Researcher: Let's start with the surface the binder covers. It centers on a proline-bearing loop and the strand beside it, with acidic and greasy helix residues alongside. The target is a zinc-binding protein from the Terrabacteria group, possibly one domain of it, and the binder is a nanobody. Both are numbered sequentially along the chains shown.

Target: MDDRKVYVIPCSGIGKATASVGREATYRVVEDERPGCADTICLGLLTLGDEEAEAKLQEADVITIDGCAKDCARKNVEASGKPPTISHRVHDYLKEHRDLKPETVLDIGEGGRKLADVIAADIAEEIDELRNECGDPCAGEDE

Starting binder: QVQLQESGGGLVQAGGSLRLSCAASGNTSRIYTMGWYRQAPGKEREFVAAIYRNGDTLYADSVKGRFTISRDNAKNTVYLQMNSLKPEDTAVYYCASRAGRYWGQGTQVTVSS

Predicted complex (target, then binder):
């Protein structure tokens, strides 16, 4: 198999607990749910126009997760040359899970952690679909 | 496999309009970002417009206000309404899914002076 990855890129915002939820969900996907199949990139590198970071995005499917309506992660991927394959907003998940409210920016609490689990599970399924459509099952999975 | 089929291209005078269609078929999910790109002879392929799963849209600066992208999810079809066409819009227009993982074969748009 090959090393093609799906990149999951969260908003870098520090002013909203929903941005923290997006980063937590990203961590769960990359470290726990789909290690070796998914990765992330520092959003600051895209803002700076880092050539290596931009080249990685040109070759891969990209999923963004934004914590507010400003869509900073989506917009930074757009600015790097192409739109993301899938674009998520954390508050759309909140609408469907009104009991899973995050608490604070620094500690999203039990509600925030459960919301991150819901988002991570959904993204993990999307990663499987994206890789399966091109016949590339997750390369990091045990054989 | 995903198949993308463009239609609606042609020859039109400057100031005119065309509507491009892109029908998607195969085993793809209809929830991915879809878009239009174009390539003029001797130039690199360039982004024109995209539509996200939730209906949000994105346009290249050169086409804002003149082109409108839309989607009919029931028909798995994406449209590009092109108004106020200019000779510099002349290109082969490609429909793309997954930000260029899948491409249609292209449809020629020629805008005469």
């Amino acid at each position: 198999m090959d090393d093609r990855k799906v990149y999951v890129i969260p908003c870098s915002g520090i002013g909203k607990a929903t941005a923290s939820v997006g980063r937590e969900a990203t961590y769960r996907v990359v470290e726990d749910e789909r290690p070796g199949c998914a990765d992330t990139i520092c959003l600051g590198l895209l803002t700076l126009g880092d050539e290596e970071a931009e080249a990685k995005l040109q070759e891969a499917d990209v999923i963004t997760i934004d914590g507010c309506a400003k869509d900073c992660a989506r917009k930074n991927v757009e600015a790097s040359g192409k739109p993301p394959t899938i674009s998520h907003r954390v508050h759309d998940y909140l609408k469907e899970h009104r009991d899973l409210k995050p608490e604070t920016v620094l500690d999203i609490g039990e509600g925030g952690r459960k919301l991150a689990d819901v988002i991570a599970a959904d993204i993990a399924e999307e990663i499987d679909e994206l890789r399966n459509e091109c016949g590339d099952p997750c390369a990091g999975e045990d054989e | 496999q995903v198949q993308l089929q463009e239609s609606g291209g042609g020859l039109v005078q400057a100031g005119g309009s065309l509507r491009l269609s892109c029908a998607a078929s195969g085993n793809t999910s209809r929830i991915y970002t879809m878009g239009w790109y174009r390539q003029a002879p001797g130039k690199e392929r360039e982004f024109v417009a995209a539509i996200y799963r939730n209906g949000d849209t994105l346009y290249a600066d050169s086409v804002k206000g003149r082109f409108t992208i839309s989607r009919d999810n029931a028909k798995n079809t994406v449209y590009l309404q092109m108004n106020s066409l200019k000779p510099e819009d002349t290109a082969v227009y490609y429909c793309a899914s997954r930000a260029g993982r899948y491409w249609g074969q292209g449809t020629q748009v020629t805008v005469s002076s």

What holds the two together at the outset?

Modeller: The binder's Y52 lies against the target's R74, P83, P84 and S87 and hydrogen-bonds to E78. Its T33 touches P83 and T85, with hydrogen bonds to the backbone there. Y32 covers I86 and L130. Around them, the binder's R53 pairs with the target's E126, and D56 with R74 and R89, though D56 also sits near the like-charged D71. Everything here, poses and outcomes alike, is computed by a model; no experiment confirms any of it.

Researcher: Take R101T first. The binder's R101 sits near the target's R4, positive facing positive. What does the swap do?

Modeller: It is predicted to be neutral, so the starting design remains the running best. T101 hydrogen-bonds to the target's D61, and the like-charge contact is gone. Both changes look helpful, so the contacts don't explain the lack of a gain.

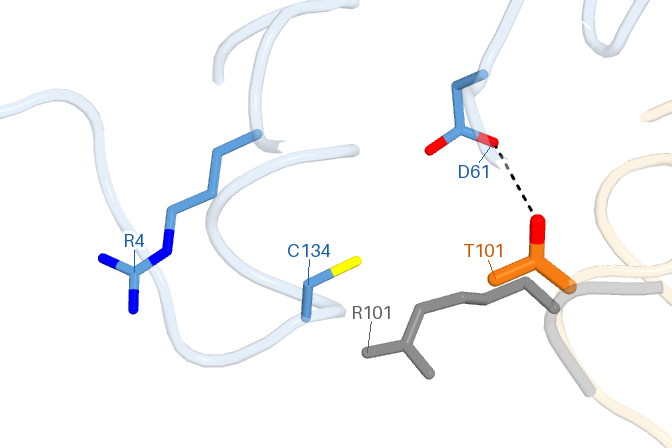
R101T on the binder, with the old side chain in gray, the new one in orange and the target's R4, D61 and C134 in blue. Dashes in these pictures mark polar contacts in a single prediction; a bond that most other predictions lack is treated as absent in the text.

Researcher: Now a double mutant, R101T with Y102R. The old Y102 only grazes the target's E133 and C134.

Modeller: The pair comes out ahead in the prediction, and both swaps carry forward. T101 lies loosely near the target's E59, A60, D61 and K82, while R102 has no lasting contact. A50 also loses its touch on P83. Since R101T alone is neutral, the gain depends on having R102 too, but the contacts don't show why.

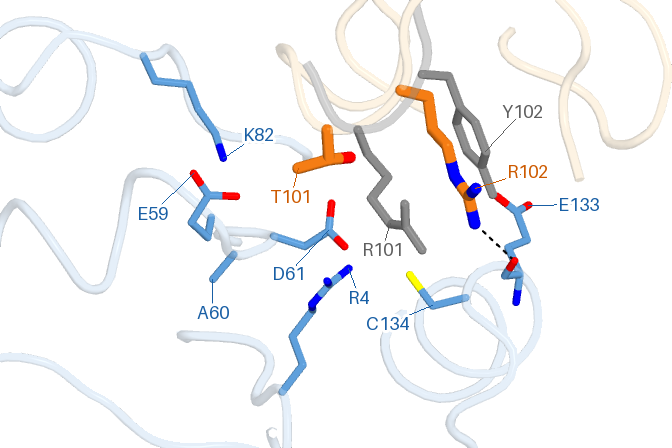
R101T and Y102R, drawn with the target's R4, E59, A60, D61, K82, E133 and C134.

Researcher: Next is Y52F. Y52 touches the target's R74, P83, P84 and S87 and hydrogen-bonds to E78. F keeps the ring and drops the hydroxyl.

Modeller: This mutant is predicted to weaken binding by a large margin, and the running best stands. The model doesn't settle on a reliable placement, so there are no new contacts to read. The likely cost is the hydroxyl, without which the side chain can't bond to E78.

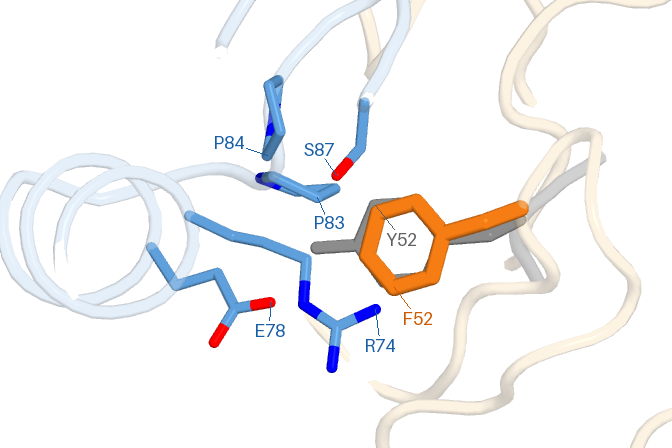
Y52F, drawn with the target's R74, E78, P83, P84 and S87.

Researcher: And Y52W, at the same spot with the same contacts to lose?

Modeller: Strongly disfavored by the calculation, so Y52 stays. Again the pose is too uncertain to interpret. W is aromatic but bulkier than Y and lacks its hydroxyl, which probably makes it a poor substitute here.

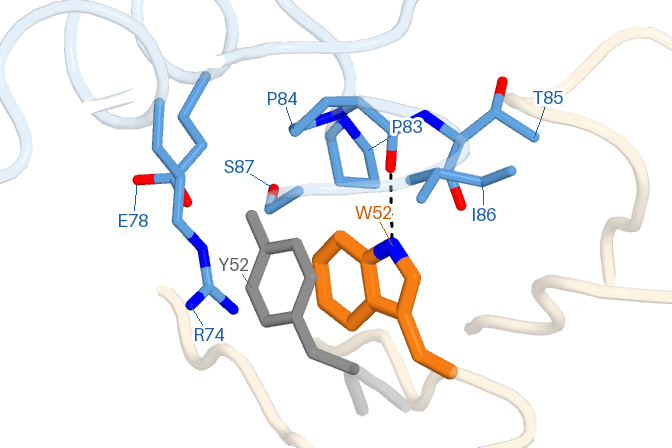
Y52W, drawn with the target's R74, E78, P83, P84, T85, I86 and S87.

Researcher: R98L removes a charge. R98 forms salt bridges with the target's D61 and E133, touches T85 and L130, and hydrogen-bonds to the backbone of L130.

Modeller: The swap is predicted to be beneficial, and L98 joins the running best. L98 rests against the target's K82 and T85, and its own backbone hydrogen-bonds to T85. Nearby, the backbone of G100 bonds to D61 and T101 bonds to K82, while A99 loses P83. A greasy side chain seems to suit this spot better than a charged one, even at the price of two salt bridges.

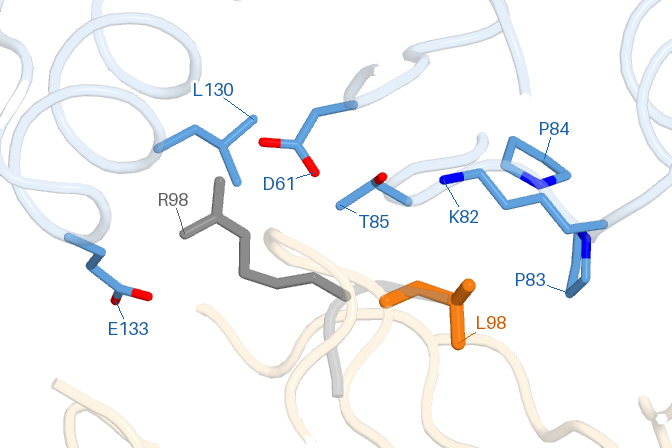
R98L, drawn with the target's D61, K82, P83, P84, T85, L130 and E133.

Researcher: What about its neighbor, A99G? A99 makes only light contact with the target's D61, T85 and L130.

Modeller: It falls far behind in the prediction, and A99 is kept. G99 lies lightly against the target's K82, P83, P84 and T85. Elsewhere, Y32 loses T85, G100 loses its bond to D61, and T101 loses K82. The methyl group is small, but removing it may be enough to disturb the residues around it.

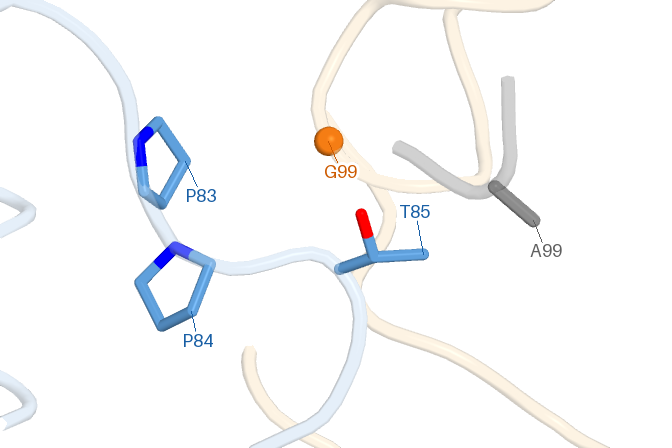
A99G, with the old binder laid onto the new pose and the target's P83, P84 and T85 drawn.

Researcher: I31L is a subtle one, trading one greasy side chain for another of the same size. I31 has no lasting contact with the target.

Modeller: It is favored by the calculation, and L31 carries forward. L31 doesn't touch the target either. The backbone of V2 gains a hydrogen bond to E133, and Y32 trades E133 for E126. On the other side, R53 loses its salt bridge with E126, and L98 its backbone bond to T85. With gains and losses this mixed, the contacts don't account for the improvement.

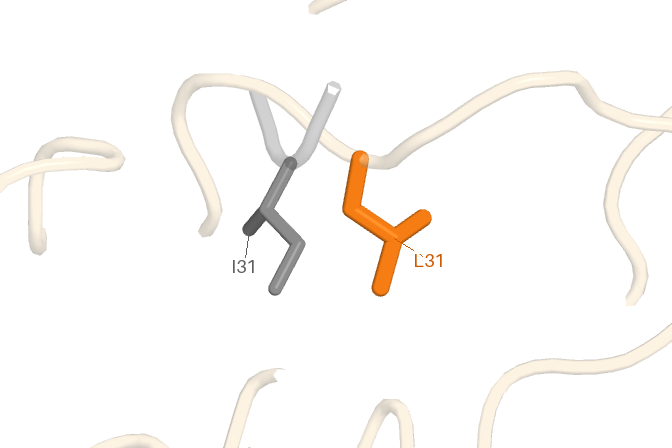
I31L, where no target residue is close enough to be drawn.

Researcher: A99G again, now on the running best with L31. Here A99 lies lightly near the target's D61, T85, L130 and E133.

Modeller: This mutant comes out behind, clearly though not as drastically as before, and A99 remains. G99 keeps light contact with D61, T85 and L130 but not E133. L98 gains P83, while Y32 loses E126. The missing methyl is again the likeliest cost.

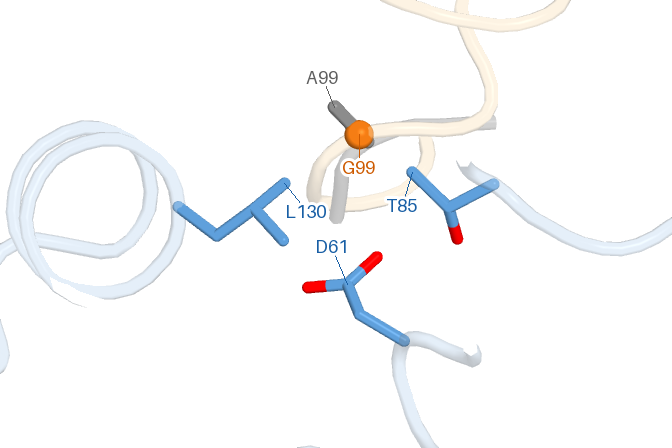
A99G on the updated binder, drawn with the target's D61, T85 and L130.

Researcher: Then L98T. L98 now sits lightly near the target's D61, K82, P83 and T85.

Modeller: It is predicted to be strongly deleterious, so L98 stays. T98 rests on T85 alone. R30 picks up salt bridges with the target's D122 and E125, and L58 reaches P83, but V2 loses E133, Y32 loses T85 and G100 loses D61. T is smaller and more polar than L, so it probably covers this greasy spot less well, and the new salt bridges don't compensate.

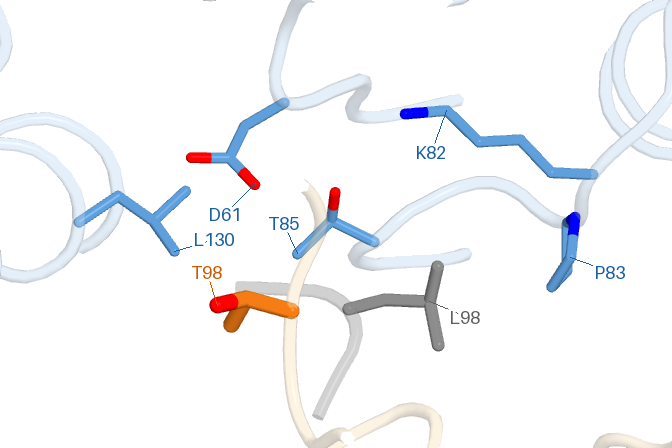
L98T, drawn with the target's D61, K82, P83, T85 and L130.

Researcher: Y32L swaps an aromatic side chain for an aliphatic one. Y32 covers the target's T85, I86, E126 and L130 and hydrogen-bonds to E129.

Modeller: Binding is predicted to weaken greatly, and Y32 is retained. L32 has only slight contact with T85 and L130, and G100 loses its bond to D61. L offers neither the broad ring nor the hydroxyl, which likely explains the lost coverage.

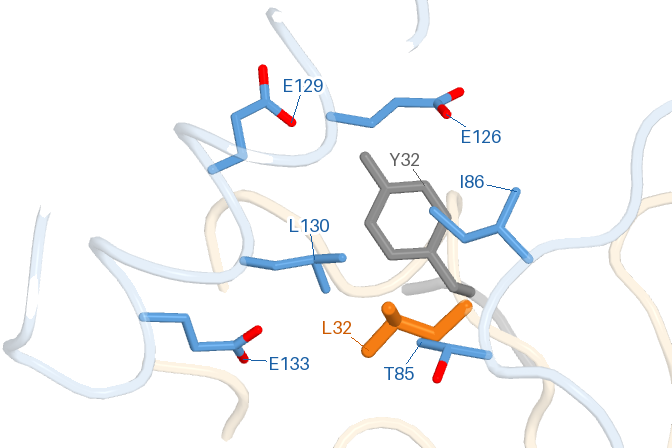
Y32L, drawn with the target's T85, I86, E126, E129, L130 and E133.

Researcher: S29W puts a large aromatic side chain where S29 has no lasting contact with the target.

Modeller: The swap comes out ahead, and W29 enters the running best. W29 doesn't touch the target itself. Instead, R53 regains its salt bridge with E126, L58 reaches P83 and L98 meets K82, while Y32 gives up E126 and E129. Any benefit is therefore probably indirect, and the contacts don't show how it arises.

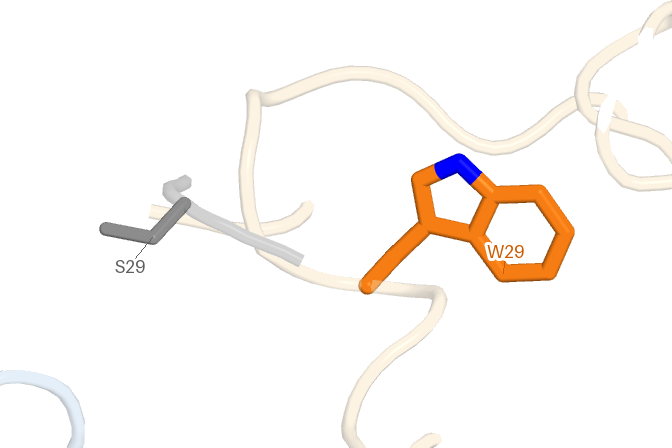
S29W, with the old binder laid onto the new pose and no target residue close enough to be drawn.

Researcher: Back to position 52 with Y52H. Y52 still touches the target's R74, P83, P84 and S87 and bonds to E78.

Modeller: The calculation disfavors it heavily, and Y52 holds its place. H52 keeps the hydrogen bond to E78 and the contacts with R74 and P84, but loses P83 and S87. L98 also comes away from P83. H has a smaller ring, which probably covers less of the surface, so the bond to E78 isn't sufficient by itself.

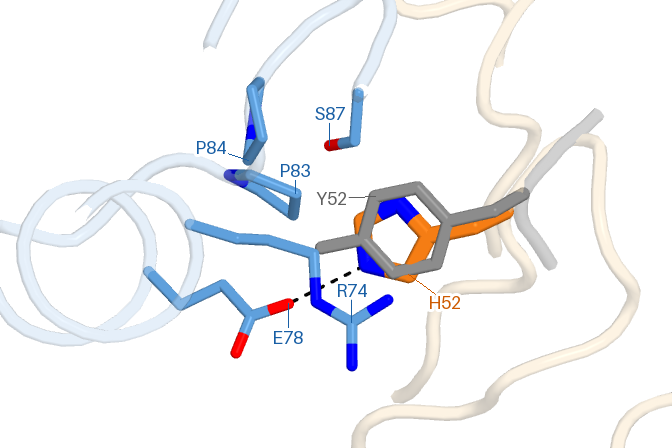
Y52H, drawn with the target's R74, E78, P83, P84 and S87.

Researcher: And Y52F on this newer running best, with the same contacts at stake?

Modeller: Far behind once more, and not carried forward. This time the pose is readable: F52 still meets R74, P83 and P84 but loses S87 and the bond to E78. T33, A50 and L98 all lose P83 as well. The ring without its hydroxyl again looks inadequate.

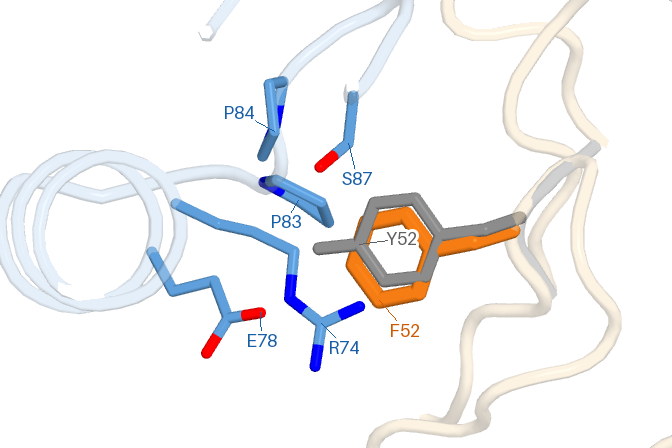
Y52F on the updated binder, drawn with the target's R74, E78, P83, P84 and S87.

Researcher: Consider T33Y together with Y52F. T33 touches the target's P83 and T85, hydrogen-bonds to the backbone of P84 and T85, and pairs backbone to backbone with T85. Y52 has its usual contacts.

Modeller: The double mutant is predicted to be severely deleterious, and neither swap is kept. No dependable pose emerges for either residue. Y52F already does great harm alone, so T33Y evidently doesn't rescue it, but its own effect can't be separated.

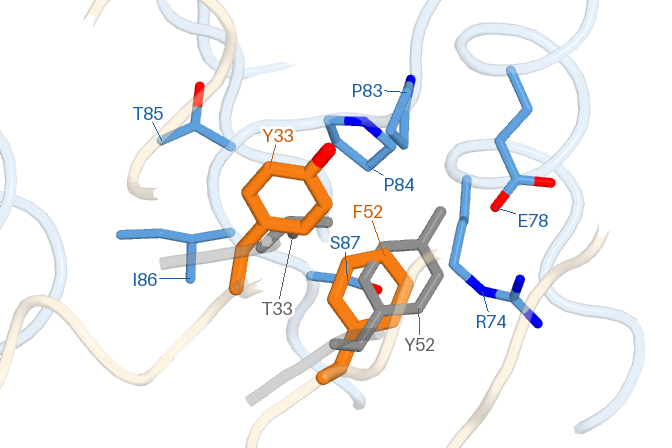
T33Y and Y52F, drawn with the target's R74, E78, P83, P84, T85, I86 and S87.

Researcher: Another pair is Y32F with A99S. Y32 touches the target's T85, I86 and L130, and A99 lies lightly near D61, T85 and L130.

Modeller: The pair is predicted to weaken binding substantially, so both old residues stay. F32 meets I86, L130 and E133 but not T85, and S99 stays near D61 and T85. A50 loses P83, L98 loses K82 and G100 loses D61. Nothing here tells us which swap does the damage.

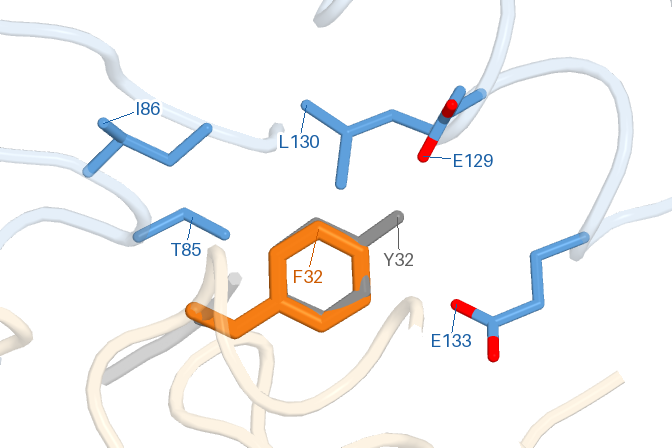
Y32F, from the mutant that also carries A99S, drawn with the target's T85, I86, E129, L130 and E133.

Researcher: Y52R would put a positive charge among the target's R74, P83, P84, S87 and E78, all of which Y52 contacts.

Modeller: It comes out far behind, and the running best is unchanged. The predicted placement is too unsure to give contacts. R has no aromatic ring and brings a positive charge close to R74, either of which could hurt.

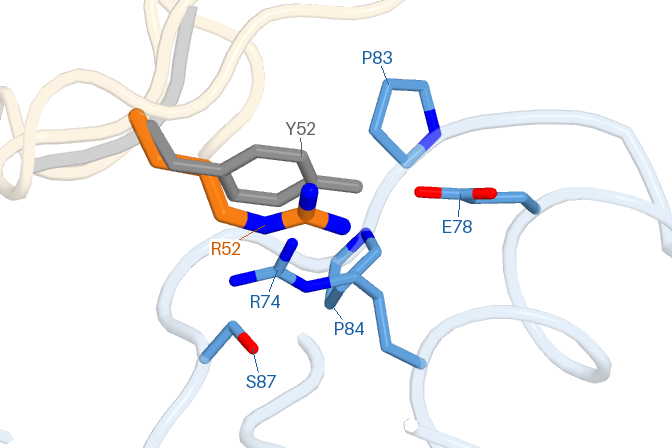
Y52R, laid onto the earlier design's pose, with the target's R74, E78, P83, P84 and S87 drawn.

Researcher: So where does the running best end up?

Modeller: It carries S29W, I31L, R98L, R101T and Y102R, and is predicted to bind far better than the start.

Best design: QVQLQESGGGLVQAGGSLRLSCAASGNTWRLYTMGWYRQAPGKEREFVAAIYRNGDTLYADSVKGRFTISRDNAKNTVYLQMNSLKPEDTAVYYCASLAGTRWGQGTQVTVSS

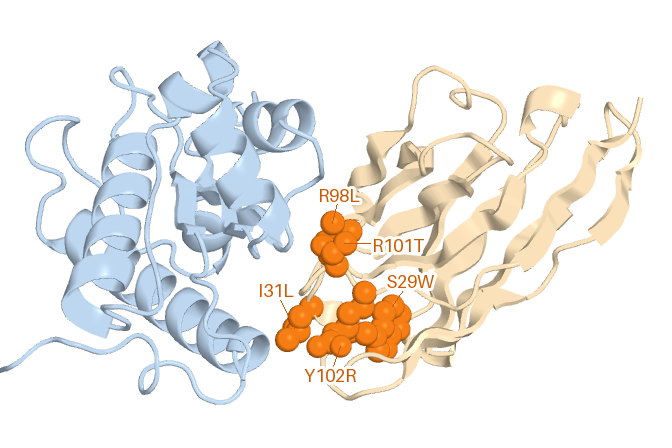
The whole complex, with the target in pale blue, the binder in pale orange and the side chains that differ from the start as orange spheres.

Researcher: What does this target want from a binder?

Modeller: The predictions favor an aromatic side chain with a hydroxyl at position 52, spanning the target's R74, P83, P84 and S87 and bonding to E78. F, W, H and R all fail there by a wide margin, so that is the position to leave alone. Y32 also looks valuable over T85, I86 and L130: L is much worse, though F is tried only alongside A99S.

At position 98, beside K82, P83 and T85, a greasy L is favored over both charged R and smaller, polar T. Next to it, A99 is better than G on both backgrounds, while S remains unresolved. T33 makes many contacts with P83, P84 and T85, which argues for keeping it, but no swap there is tested alone. The same caution applies to R53 and D56, whose charges face E126 and the R74 and R89 pair.

Gains can also come from residues that don't touch the target, as with W29, L31 and R102, though the contacts don't say why. What to avoid is trimming Y52, Y32 or L98, or counting on new salt bridges at the edge to make up for lost contact around the proline loop.